The target is a helix-turn-helix domain-containing protein from Chitinophaga.

Target sequence: MPKKLEIVLLFAENLRRIRKEKGYSLRKLESRCVKIDNADLSRYEHADKNLYIGTLEEIAKALEVLAAELLLPPGYEIRKKE

Starting antibody Fv, numbered sequentially along each chain: VH: QVQLKESGPGLVAPSQSLSITCTVSGFSLTSYPVNWVRQPPGKGLEWLGMIYQNGRTSYNSALKSRLSISKDNSKSQVFLKMNSLHTDDTARYYCARAYFMTMDYWGQGTTLTVSS VL: DIQMTQSPASLSASVGETVTITCRASGNDDDIEAWYQQKQGKSPQLLVYYEYNLADGVPSRFSGSGSGTQYSLKINSLQPEDFGSYYCQHYWGHRWTFGGGTKLEIK

The predicted pose of the binder on its target:
């Protein structure tokens, strides 16, 4: 069994957390995506599938967050510089 | 080694205020949120609230008007305050570390009895 | 508002039996984030997260499963240390919700 990449695990955790905090079901999030269906989103949330950078961008846009927020480990946050 | 330990007054009269402290070790309060959960005798778990790494809070909507959660990062302490106590607030009170959407480490809990 | 329906509320079983506990979140989001075990007189402990992942140190006789609206915790070949209470847990909108619990007792 190949070991799952740490960044794919962080993506899965952050995707699920952010989606649920925004109050989106998987179907609601799917409806905001162009190319990504409900089954793919479920696989991403279980870290069962690696992703392309373009997929990361599409999901970030659908969630209205920065793509980097989907990759953060615990203890980190993003602040916009003034 | 991650540990959480609750300490509180044990016995409090009705209408008074509760203050419980959760002291943590093995992790930083700037890295992980902390939850408060209670359990009345012989009953199930009830989530009370959470304090985030940045100090923002979320509360159980039914209890929000009576709850306040705060923390001191430098002392590794999280504080639960509950006003206007009723006998129904008698329970074991836990703090637990949040790891994303799970509670992966729990304290031993401390018992609060609200009685005259 | 999200409600967690956990069943059964209590269950009697013998050592060596296999039992299944179920949990369903009402509303638009119907998955669960965790199962917790609480032995009598002890704190809850994380057992399973995100449907089927075992927490560290949890024996393989425990398994989580489910899809759609219903999720299950299965305990194969019950051991004496497995008796206690079990809770499912859901996360939605910055809020945490527990199921009502299942008390697993020795027959």

Every structure and binding effect described here was computed rather than measured.

## Candidate 1

VH Y52E/VH R56K/VL E33D seemed to raise predicted affinity. In CDR-L1, the shorter aspartate kept the salt bridges to target R16 and K20, while VH F100 gained contact with target N14 and R17. In CDR-H2, neither residue at 56 engaged the target, and E52 sat near the like-charged target E21, so the source of the gain was unclear. This candidate became the parent.

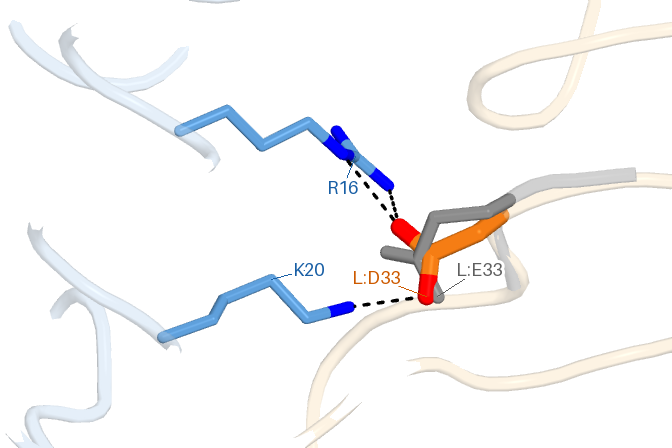
VL E33D beside target R16 and K20, with the old side chain gray, the new one orange and target residues blue. These views use one predicted model apiece and draw its polar contacts as dashes; the description keeps to bonds found in a majority of the models.

## Candidate 2

VH Y99P/VL D31N/VL Y52F likely made a much looser binder than the parent, as modelled. Neutral VL N31 lost the salt bridges to target R16, R19 and K20, and VL F52 lacked the hydroxyl that had bonded to target D48. Proline in CDR-H3 gave up contact with target P74, and the pose shifted.

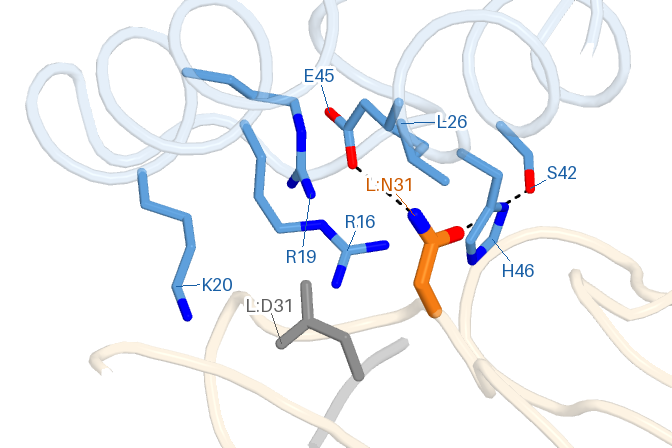
VL D31N with target R16, R19, K20, L26, E45 and H46.

## Candidate 3

VH F100K/VL D31T amounted to a predicted downgrade. The CDR-H3 phenylalanine had lain against target E13, N14, R17 and P74, whereas lysine reached only E13. VL T31 offered hydrogen bonds to target R19 and K20, probably a weaker substitute for salt bridges.

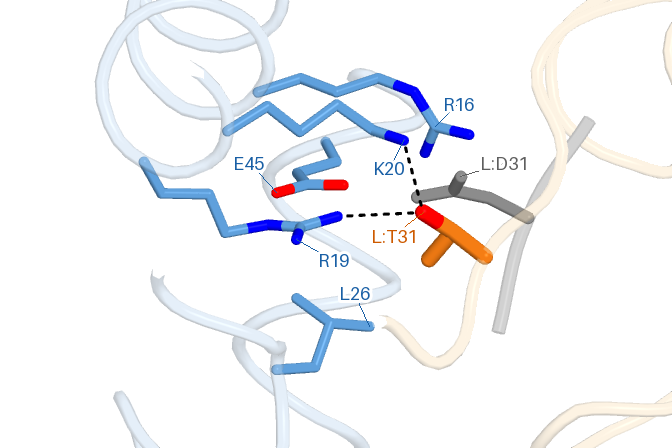
VL D31T with target R16, R19, K20 and L26.

## Candidate 4

For VH F100Y/VL D33E/VL H94D, the computed verdict was strongly unfavorable. No reliable pose emerged to explain it. The starting design had tolerated VL E33, so suspicion fell on the added hydroxyl at VH 100 or on placing an acid where VL H94 had met target E21.

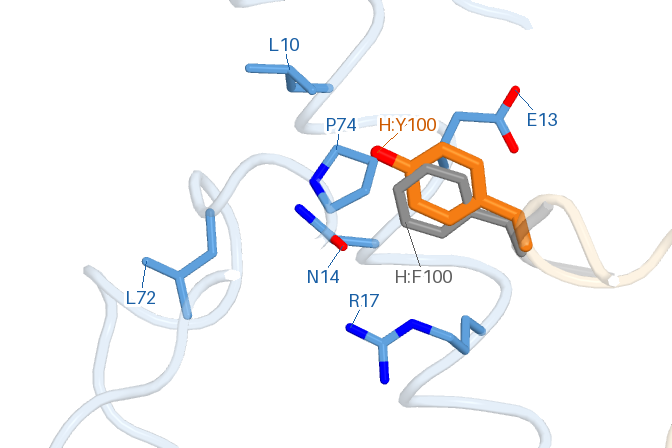
VH F100Y with target E13, N14, R17 and P74.

## Candidate 5

VH F100V/VL D29R was a large predicted loss. Valine only grazed target E13, apparently too small to cover the ring's surface, and CDR-H1 lost its hold on target P74 and G75. Neither residue at VL 29 made a lasting contact.

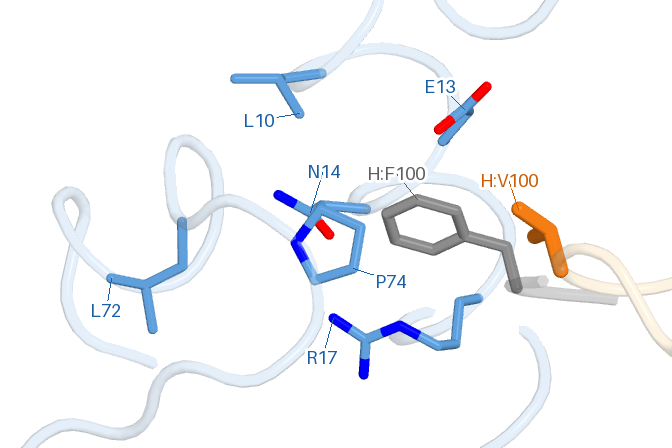
VH F100V with target E13, N14, R17 and P74.

## Candidate 6

VL E51D/VL W92F appeared to lower modelled affinity. In CDR-L3, phenylalanine met target K20, G23 and Y24 as tryptophan had. In CDR-L2, aspartate still bonded to target H46 but lost the salt bridge to R16, suggesting that glutamate's reach mattered.

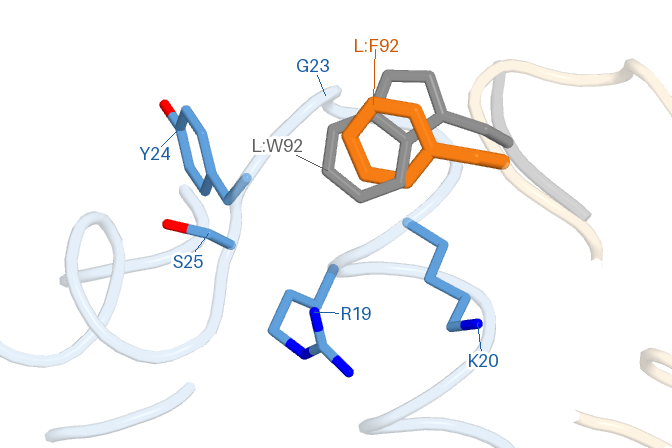
VL W92F with target K20, G23 and Y24.

## Candidate 7

VH T30L/VL Y52H/VL G93Y was expected to bind far more loosely than the parent. VH T30 had only brushed target G75, but VL Y52 had engaged target H46 and D48, and VL G93 had bonded backbone to backbone with target K20. The new pose was too uncertain to show which substitution hurt.

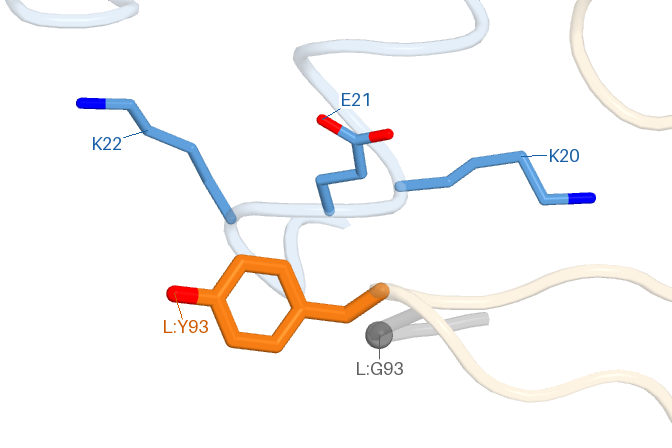
VL G93Y laid onto the parent's pose, near target K20, E21 and K22.

## Candidate 8

VH M101H/VL D33S counted as a steep downgrade in the predictions. The complex could not be placed reliably. Histidine may have suited target R16 and R17 less well than flexible methionine, and serine had no charge to pair with target R16 and K20.

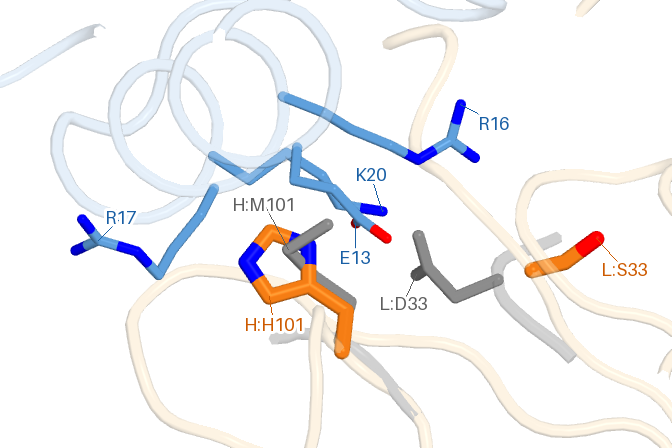
VH M101H/VL D33S laid onto the parent's pose, near target R16, R17 and K20.

## Candidate 9

The predicted verdict on VH E52Y/VH M101S/VL H94N was unfavorable. Serine barely reached target R16, where methionine had rested against both R16 and R17, a plausible cause. VL N94 still met target E21, and restoring VH Y52 removed the like-charge pairing with that residue without rescuing the candidate.

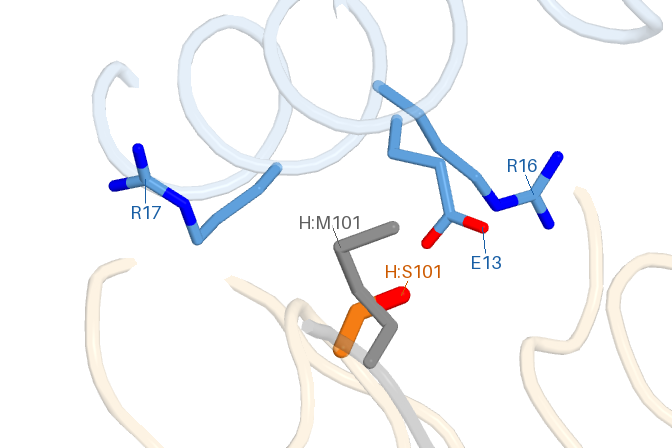
VH M101S with target E13, R16 and R17.

## Candidate 10

VL D30E/VL D31T/VL I32V was a heavy computed loss. In CDR-L1, E30 lost the aspartate's hydrogen bond to the backbone of target L26, and T31 traded its salt bridges for a hydrogen bond to target R16. V32 made no lasting contact. The loop seemed to depend on both charge and side-chain length.

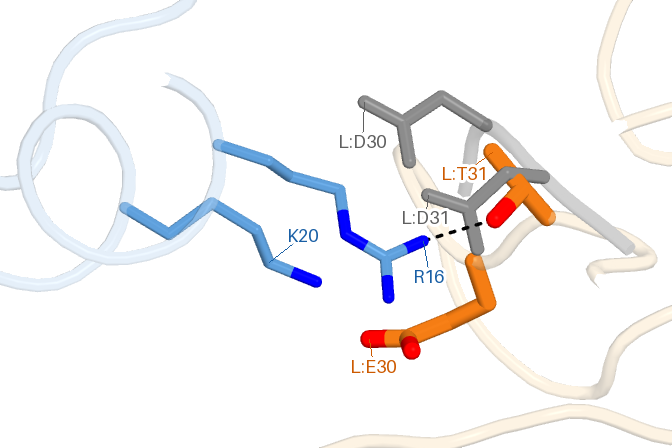
VL D30E/VL D31T near target R16 and K20, with the parent laid onto the new pose.

## Candidate 11

VH F100P/VL Y52R/VL Y91N seemed to leave predicted affinity much lower. VL R52 formed a salt bridge with target D48, but proline lost target N14 and P74. VL N91 kept the backbone bond to target K20 while giving up tyrosine's contacts with E21. The new charge pair apparently could not offset the lost aromatic surfaces.

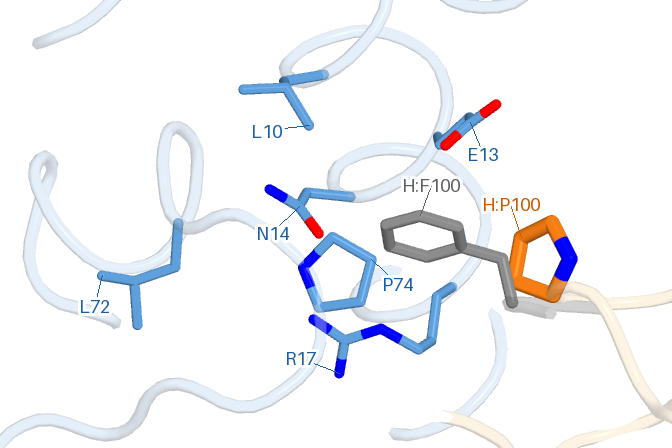
VH F100P with target E13, N14, R17 and P74.

## Candidate 12

VL D33L/VL E51D/VL H94N likely bound far more loosely than the parent, by prediction. The pose changed, L33 and D51 both lost their salt bridges to target R16, and N94 left target E21. L33 also released target K20, consistent with this basic patch needing acidic partners.

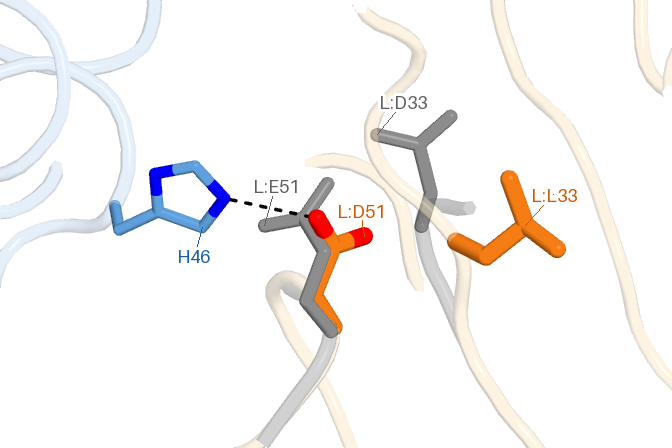
VL D33L/VL E51D near target H46, with the parent laid onto the new pose.

## Candidate 13

VH M101V/VL H94N could be read as neutral for predicted binding. Valine preserved the contacts with target R16 and R17, while asparagine only skimmed target E21. Beside candidate 9, this suggested that VH 101 needed aliphatic bulk rather than methionine specifically. The parent was retained.

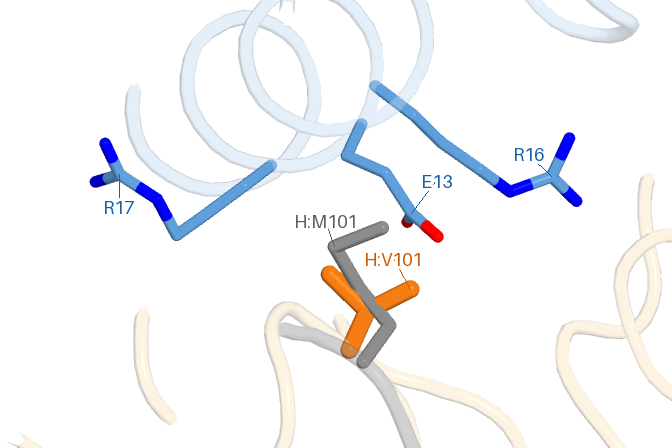
VH M101V with target E13, R16 and R17.

## Candidate 14

With VH F100H/VL D29I/VL Y50W, the modelled verdict was sharply unfavorable. Histidine touched only target E13, and VL I29 stayed out of contact. VL W50 spread onto target A12 and H46 but lost tyrosine's hydrogen bond to E13, and VL D31 let go of its salt bridge with target R19.

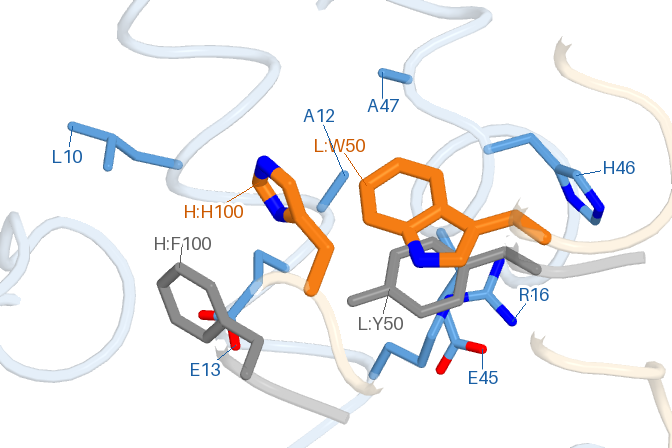
VH F100H/VL Y50W with target A12, E13, R16 and H46.

## Candidate 15

VH T102I/VL D29T was a predicted gain. Neither residue at VH 102 contacted the target, and VL T29 only just reached target R19. The benefit may have been indirect, since VL D31 settled against target K20 and VL H90 gained a hydrogen bond to it. This candidate became the parent.

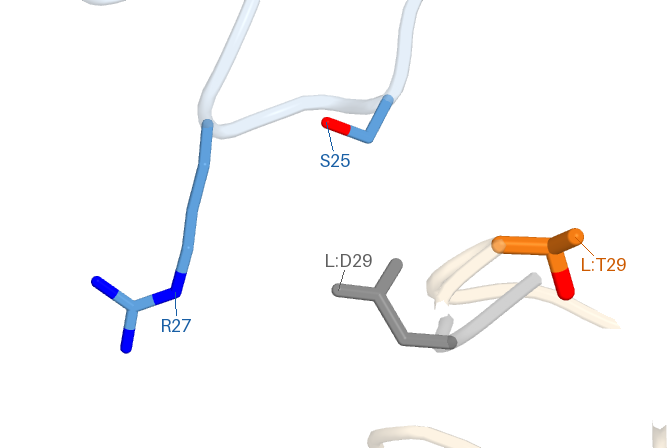
VL D29T near target S25 and R27.

## Candidate 16

VL Y50R/VL E51Y appeared to reduce computed affinity. R50 formed a salt bridge with target E13 but put positive charge beside target R16. Y51 lost both the salt bridge to R16 and the hydrogen bond to target H46. Together they probably left R16 in less welcoming surroundings.

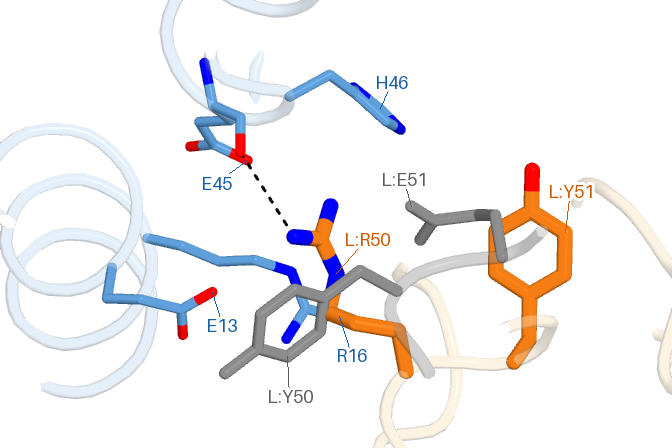
VL Y50R/VL E51Y with target E13, R16, E45 and H46.

## Candidate 17

VH M101I/VL G93K was predicted to make a tighter binder than the parent. Isoleucine held target R16 and R17 and extended to K20, likely favoring the aliphatic stems of these side chains. VL K93 kept the backbone bond to target K20 and added contact with G23. Either could have helped, and both were kept.

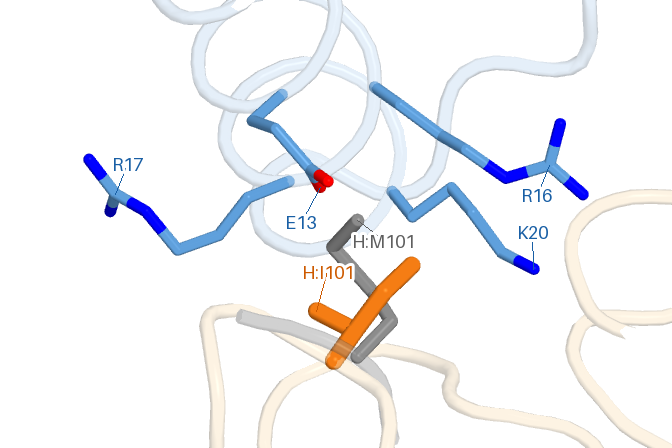
VH M101I with target E13, R16, R17 and K20.

## What the target favors

Candidate 17 was the best design overall, with a confidently modelled interface and far better predicted binding than the start. It carried VH Y52E/R56K/M101I/T102I and VL D29T/E33D/G93K.

Final sequence: VH: QVQLKESGPGLVAPSQSLSITCTVSGFSLTSYPVNWVRQPPGKGLEWLGMIEQNGKTSYNSALKSRLSISKDNSKSQVFLKMNSLHTDDTARYYCARAYFIIMDYWGQGTTLTVSS VL: DIQMTQSPASLSASVGETVTITCRASGNTDDIDAWYQQKQGKSPQLLVYYEYNLADGVPSRFSGSGSGTQYSLKINSLQPEDFGSYYCQHYWKHRWTFGGGTKLEIK

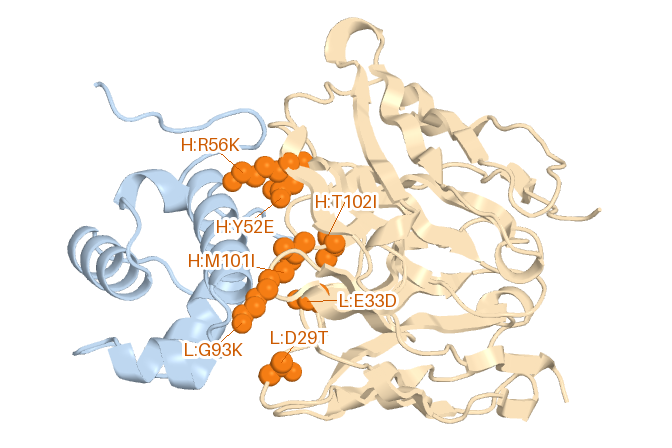
The final complex, with the target pale blue, the binder pale orange and side chains changed from the start as orange spheres.

The predictions favored acids around the target's basic helix face at R16, R19 and K20: aspartates at VL 31 and 33, and the longer glutamate at VL 51. VL D30 extended this hold to target L26 and R27.

They also favored phenylalanine at VH 100, spanning target L10, E13, N14, R17 and P74, and an aliphatic residue such as isoleucine at VH 101. Tyrosines at VL 50, 52 and 91 combined surface contact with hydrogen bonds to target E13, D48 and E21, respectively. VL W92 and K93 covered target K20 and the following loop.

Candidates fared worse when they neutralized VL 31 or 33, replaced VH F100, VL E51 or those tyrosines, or made VH 101 polar, even when a new salt bridge formed. Because substitutions always came in groups, these preferences remain inferences.